Biochemist: How does the starting nanobody sit on its target, a THUMP domain-containing protein from Vairimorpha?

Target: MKGGFFVSCKKGKEKKAFLELQTILNSFISNSELQKDYCTFNVAEEIEDELKNLRTSYFSIHFTYKSLLYVSNSSTFLSSKLFRMLKERHVLLEYVHRIFPLDHYFTYNAEYIKKLISNIDKSLTFKIEYKETFAVKNSKKEVFKTITGTLQGMKVDLKNPHYLILVQVLKNDLGITILENFTDSFNFSRNLN

Starting nanobody: QVQLVESGGGSVQAGGSLRLSCAASGRPLSFYAVAWFRQAPGKERENVAVIDKDGGKTYYAESVKGRFTISRDNAKNTVYLQMNSLKPEDTAVYYCAADRLADLRARHPLEYLYWGQGTQVTVSS

Structural biologist: The prediction cannot place it with any confidence. All structures and effects on binding here are computed, not measured, and reflect how a structure prediction model judges the interface. Residues are numbered sequentially along each chain, not by an antibody scheme.

Biochemist: The first round is Leu101Thr + Leu110Phe, both in the binder's CDR3. What happens?

Structural biologist: Predicted binding is greatly improved, and this becomes the incumbent, the design to beat. A definite pose emerges, with Thr101 against target Leu78 and Phe110 among target Ser32, Phe77, Lys81 and Met85. An aromatic ring plausibly suits that largely nonpolar patch, but the mutations arrive together, so neither can claim the credit alone.

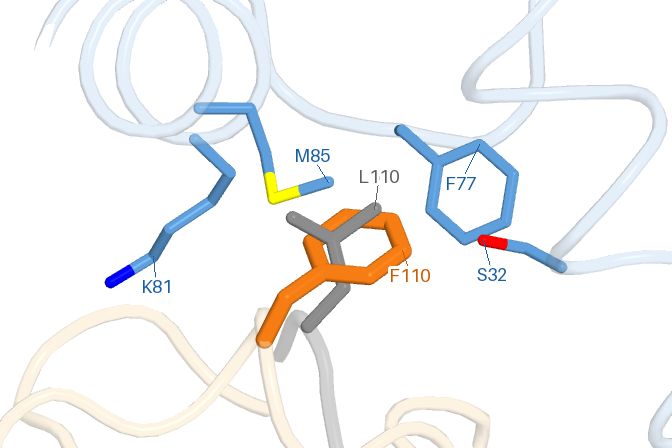
Leu110Phe beside target Ser32, Phe77, Lys81 and Met85, with the old side chain gray, the new one orange and target residues blue. Here and below, any dashes link polar atoms that lie close in one sampled model; some don't hold up in repeat predictions, and the text doesn't count them.

Biochemist: What about Glu111Gln, next along CDR3?

Structural biologist: Predicted binding is essentially unchanged, so the incumbent stays. Either residue rests on target Phe77 and makes a backbone hydrogen bond with target Lys81, although binder His108 loses its hydrogen bond to the backbone of target Ser32. In this background, the negative charge seems dispensable.

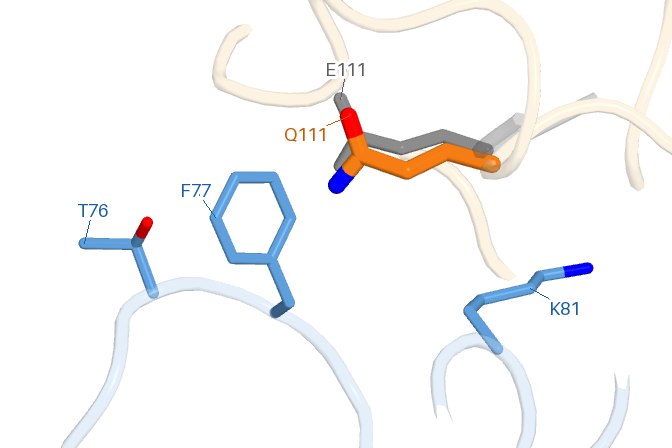
Glu111Gln with target Thr76, Phe77 and Lys81.

Biochemist: And Leu113Tyr, in the same loop?

Structural biologist: It is predicted to weaken binding. Leucine lies against target Arg84 and Glu180, whereas tyrosine keeps Arg84 but trades Glu180 for Asn181. Binder Thr101 gains a hydrogen bond to target Lys81, which apparently does not compensate.

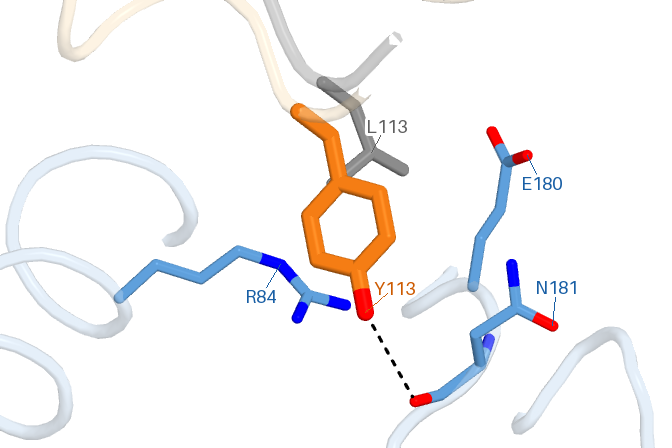
Leu113Tyr with target Arg84, Glu180 and Asn181.

Biochemist: How does Leu113Trp fare?

Structural biologist: The calculation strongly disfavors it. Leucine's contacts with target Arg84 and Glu180 give way to an uncertain pose. Taken with tyrosine, this suggests that a compact aliphatic side chain fits here better than a large ring.

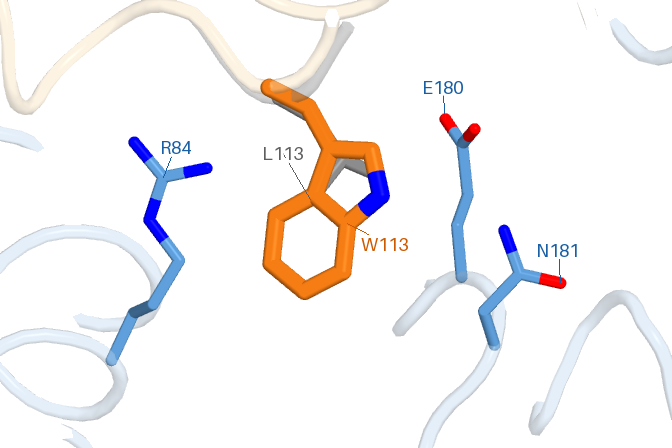
Leu113Trp with target Arg84, Glu180 and Asn181.

Biochemist: What does Tyr112Trp do, also in CDR3?

Structural biologist: This variant is predicted to bind better and becomes the incumbent. The contacts do not explain why: neither ring touches the target consistently, and binder Thr101 loses its close contact with target Leu78. An effect on the loop's shape is possible, but that is conjecture.

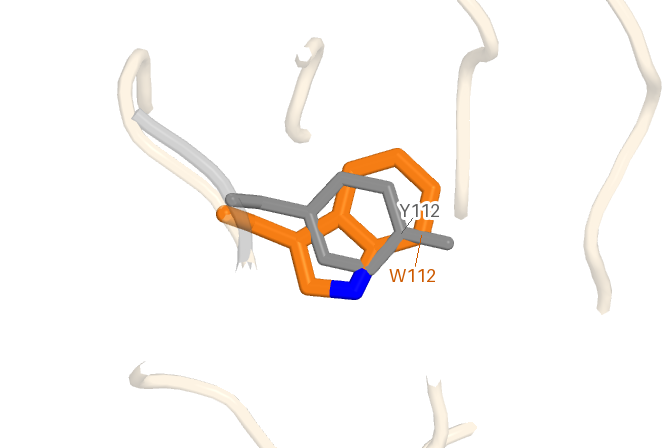
Tyr112Trp, with no target residue near enough to draw.

Biochemist: The next round is Phe31Trp + Leu113Phe, in CDR1 and CDR3. What is the call?

Structural biologist: Predicted binding is sharply reduced. In the incumbent, Phe31 sits against target Ile120 and Asp121, and Leu113 against target Arg84 and Glu180, but the variant cannot be placed reliably. That fits the earlier trouble with rings at 113, though either mutation could be responsible.

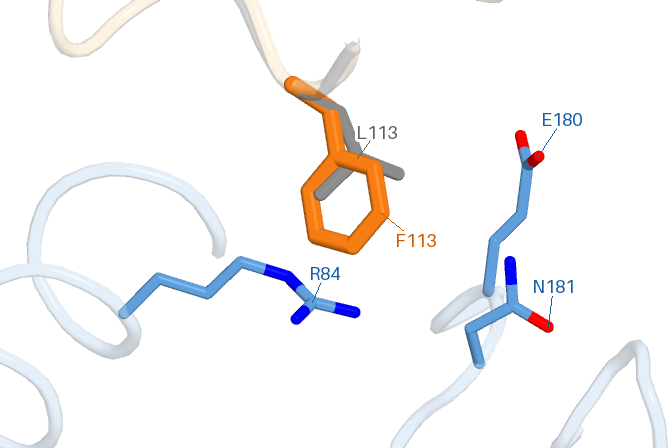
Leu113Phe laid onto the incumbent's pose, with target Arg84, Glu180 and Asn181.

Biochemist: What about Tyr114Phe in CDR3?

Structural biologist: It is expected to hurt badly. Tyr114 hydrogen-bonds to target Glu180 and Asn181, and with phenylalanine the pose becomes doubtful. Since only the hydroxyl is removed, that group probably helps anchor the loop to this polar patch.

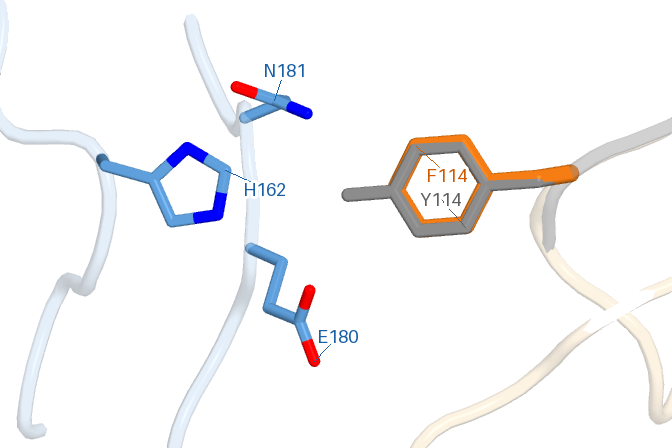
Tyr114Phe laid onto the incumbent's pose, with target His162, Glu180 and Asn181.

Biochemist: Glu111Gln comes up again, now with Trp112 beside it. How does it do?

Structural biologist: This time predicted binding is greatly reduced. Glu111 still meets target Phe77 and Lys81 in the incumbent, but the glutamine variant has no dependable placement. Those contacts do not explain the difference between the rounds. A mutation tolerated in one background may not be tolerated once a neighbor changes.

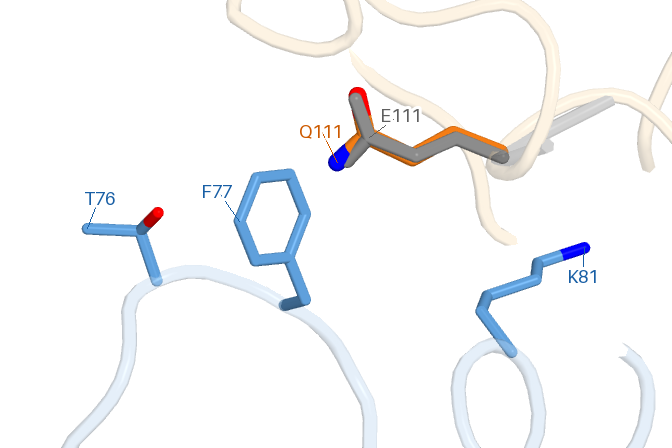
Glu111Gln laid onto the incumbent's pose, with target Thr76, Phe77 and Lys81.

Biochemist: And Thr101Tyr, earlier in CDR3?

Structural biologist: That variant is predicted to bind far worse. Threonine only grazes target Leu78 and Lys81, yet with tyrosine no convincing pose remains. Light contact need not mean spare room, and the ring may simply be too large.

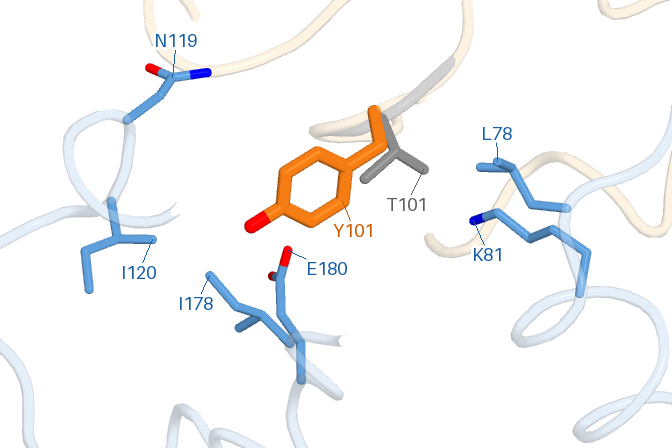
Thr101Tyr laid onto the incumbent's pose, with target Leu78, Lys81, Asn119, Ile120, Ile178 and Glu180.

Biochemist: What happens with Glu111Val?

Structural biologist: It is heavily disfavored by the calculation. Glutamate's contact with target Phe77 and backbone hydrogen bond with target Lys81 give way to an unsettled pose. Valine and glutamine both remove the charge, so the carboxylate may matter in the Trp112 background, although no salt bridge to the target is modelled for it.

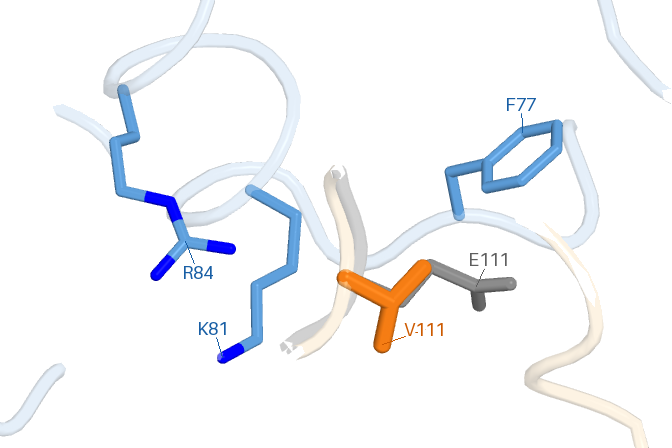
Glu111Val with target Phe77, Lys81 and Arg84.

Biochemist: How about Phe31Met + Phe110Asp, in CDR1 and CDR3?

Structural biologist: Together they are predicted to weaken binding severely. The binder loses the ring against target Ile120 and Asp121 and the ring among target Ser32, Phe77, Lys81 and Met85, and its position becomes unclear. Burying aspartate beside nonpolar side chains is probably costly, but this round cannot apportion the blame.

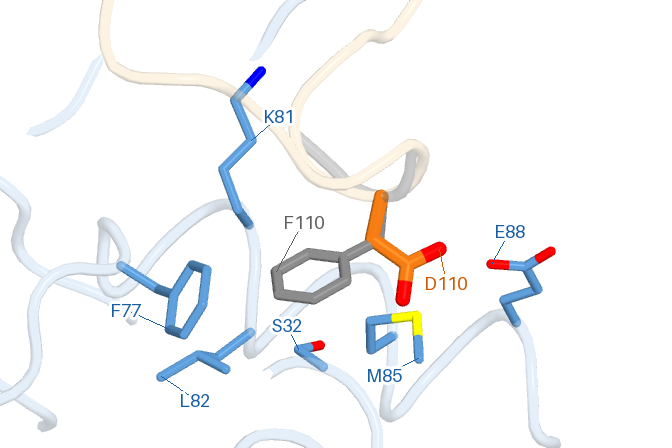
Phe110Asp laid onto the incumbent's pose, with target Ser32, Phe77, Lys81, Leu82, Met85 and Glu88.

Biochemist: And Phe110Tyr on its own?

Structural biologist: Predicted binding is much reduced, and the pose shifts. Tyrosine keeps target Met85 and gains a backbone hydrogen bond with target Arg84, but gives up Ser32, Phe77 and Lys81. Binder Thr101 also gains a hydrogen bond to target Lys81. My inference is that the patch accommodates the hydroxyl poorly, and the new bonds do not repay the lost packing.

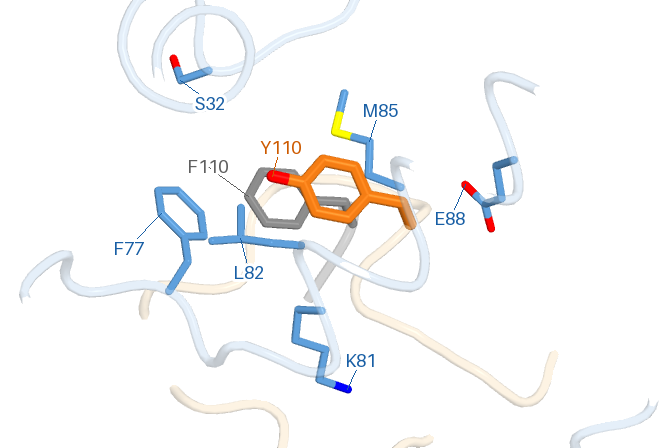
Phe110Tyr with target Ser32, Phe77, Lys81, Leu82, Met85 and Glu88.

Biochemist: What comes of Arg100Phe + Tyr114Thr, both in CDR3?

Structural biologist: The pair is expected to hurt greatly. Arg100 lies along target Ile120, Ile178 and Glu180 and forms a salt bridge with that glutamate, while Tyr114 hydrogen-bonds to target Glu180 and Asn181. The variant finds no trustworthy pose. Phenylalanine cannot supply the charge, and threonine may be too short to reach, but their effects are not separated.

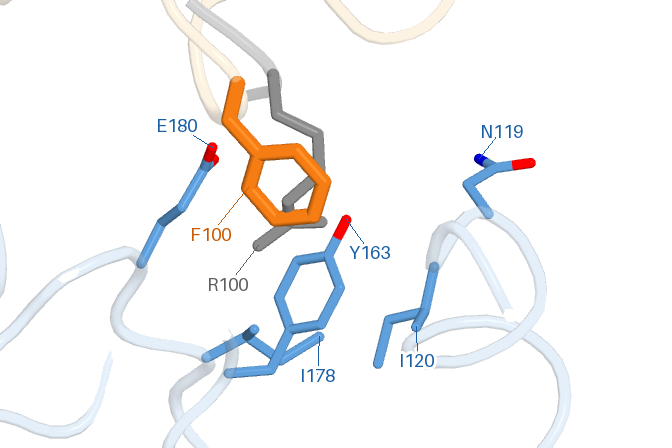
Arg100Phe with target Asn119, Ile120, Tyr163, Ile178 and Glu180.

Biochemist: And Arg100Phe + Tyr114Phe?

Structural biologist: This too is predicted to bind far worse. Both polar groups directed at target Glu180 are gone, and the placement is again uncertain. Tyr114Phe alone already causes a large predicted loss, so we learn little about position 100.

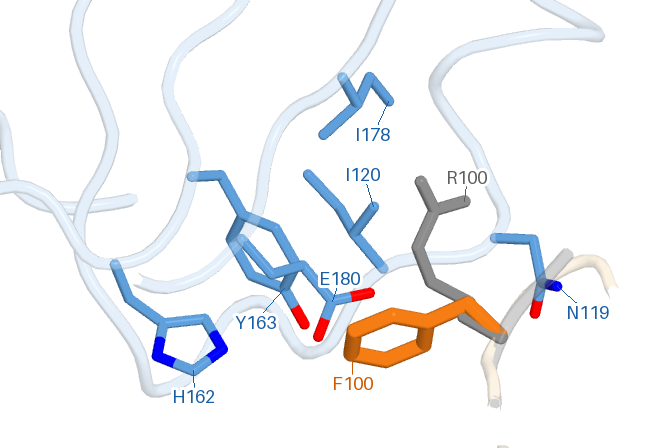
Arg100Phe laid onto the incumbent's pose, with target Asn119, Ile120, His162, Tyr163, Ile178 and Glu180.

Biochemist: What does Arg100Asn do by itself?

Structural biologist: It reduces predicted binding by a wide margin. Asparagine still touches target Glu180, but a hydrogen bond replaces the salt bridge, and contact with target Ile120 and Ile178 is lost. Binder Tyr32 now touches and hydrogen-bonds to Glu180, and binder Thr101 hydrogen-bonds to target Lys81, without making up the difference. Arginine seems to suit the site by combining a charged tip with a long stem that reaches the isoleucines.

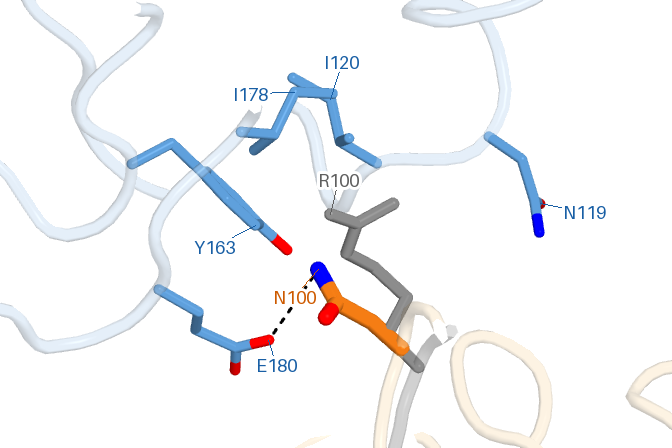
Arg100Asn with target Asn119, Ile120, Tyr163, Ile178 and Glu180.

Biochemist: What about Pro28Asn in CDR1?

Structural biologist: It is predicted to strengthen binding and becomes the incumbent. Both proline and asparagine merely brush target Asp121, and the new contacts lie elsewhere. Binder Tyr32 hydrogen-bonds to target Glu180, while binder Thr101 settles against target Leu78 and hydrogen-bonds to target Lys81. Removing proline's backbone constraint may let the loops adjust.

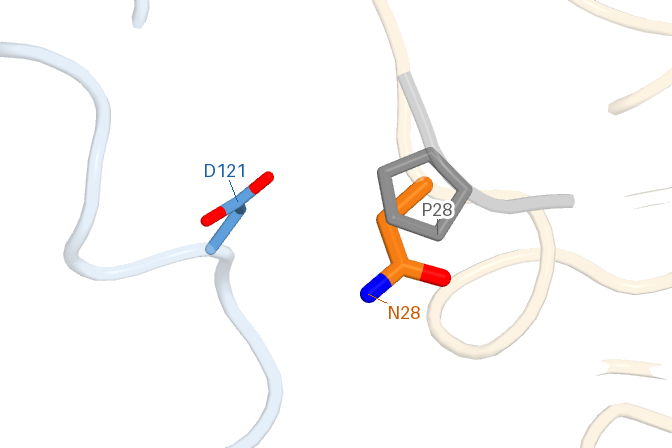
Pro28Asn with target Asp121.

Biochemist: Which design comes out best overall?

Structural biologist: The one carrying Pro28Asn + Leu101Thr + Leu110Phe + Tyr112Trp. It is predicted to bind far better than the start, with a confidently modelled interface.

Final nanobody: QVQLVESGGGSVQAGGSLRLSCAASGRNLSFYAVAWFRQAPGKERENVAVIDKDGGKTYYAESVKGRFTISRDNAKNTVYLQMNSLKPEDTAVYYCAADRTADLRARHPFEWLYWGQGTQVTVSS

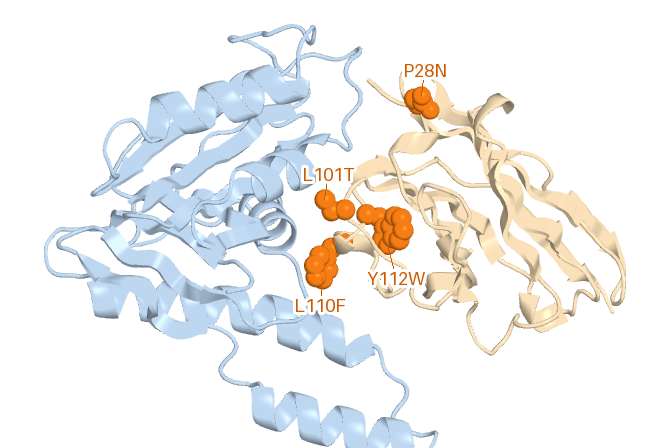
The whole final complex, with the target pale blue, the binder pale orange and side chains that differ from the start as orange spheres.

Biochemist: So what does this target want from a binder?

Structural biologist: The predictions favor a CDR3 that spans two patches. At target Phe77, Lys81 and Met85, they favor a plain phenyl ring at binder position 110, with glutamate at 111. Target Lys81 also forms a salt bridge with binder Asp99 and a hydrogen bond with the small, polar Thr101. Around target Glu180, they favor the binder's long, positive Arg100, compact Leu113 and hydroxyl-bearing Tyr114.

The other loops extend the modelled interface. Binder Arg27 meets target Leu124, His162 and Asn181, binder Phe31 covers target Ile120 and Asp121, and binder Tyr32 and Lys53 reach target Glu180 and Asn119 respectively, though none is mutated alone. Binder Asn28 and Trp112 are favored despite little or no direct contact.

The predictions argue against large rings at 101 or 113, added polarity at 110, an uncharged residue at 111 beside Trp112, a short neutral residue at 100, and removing the hydroxyl at 114.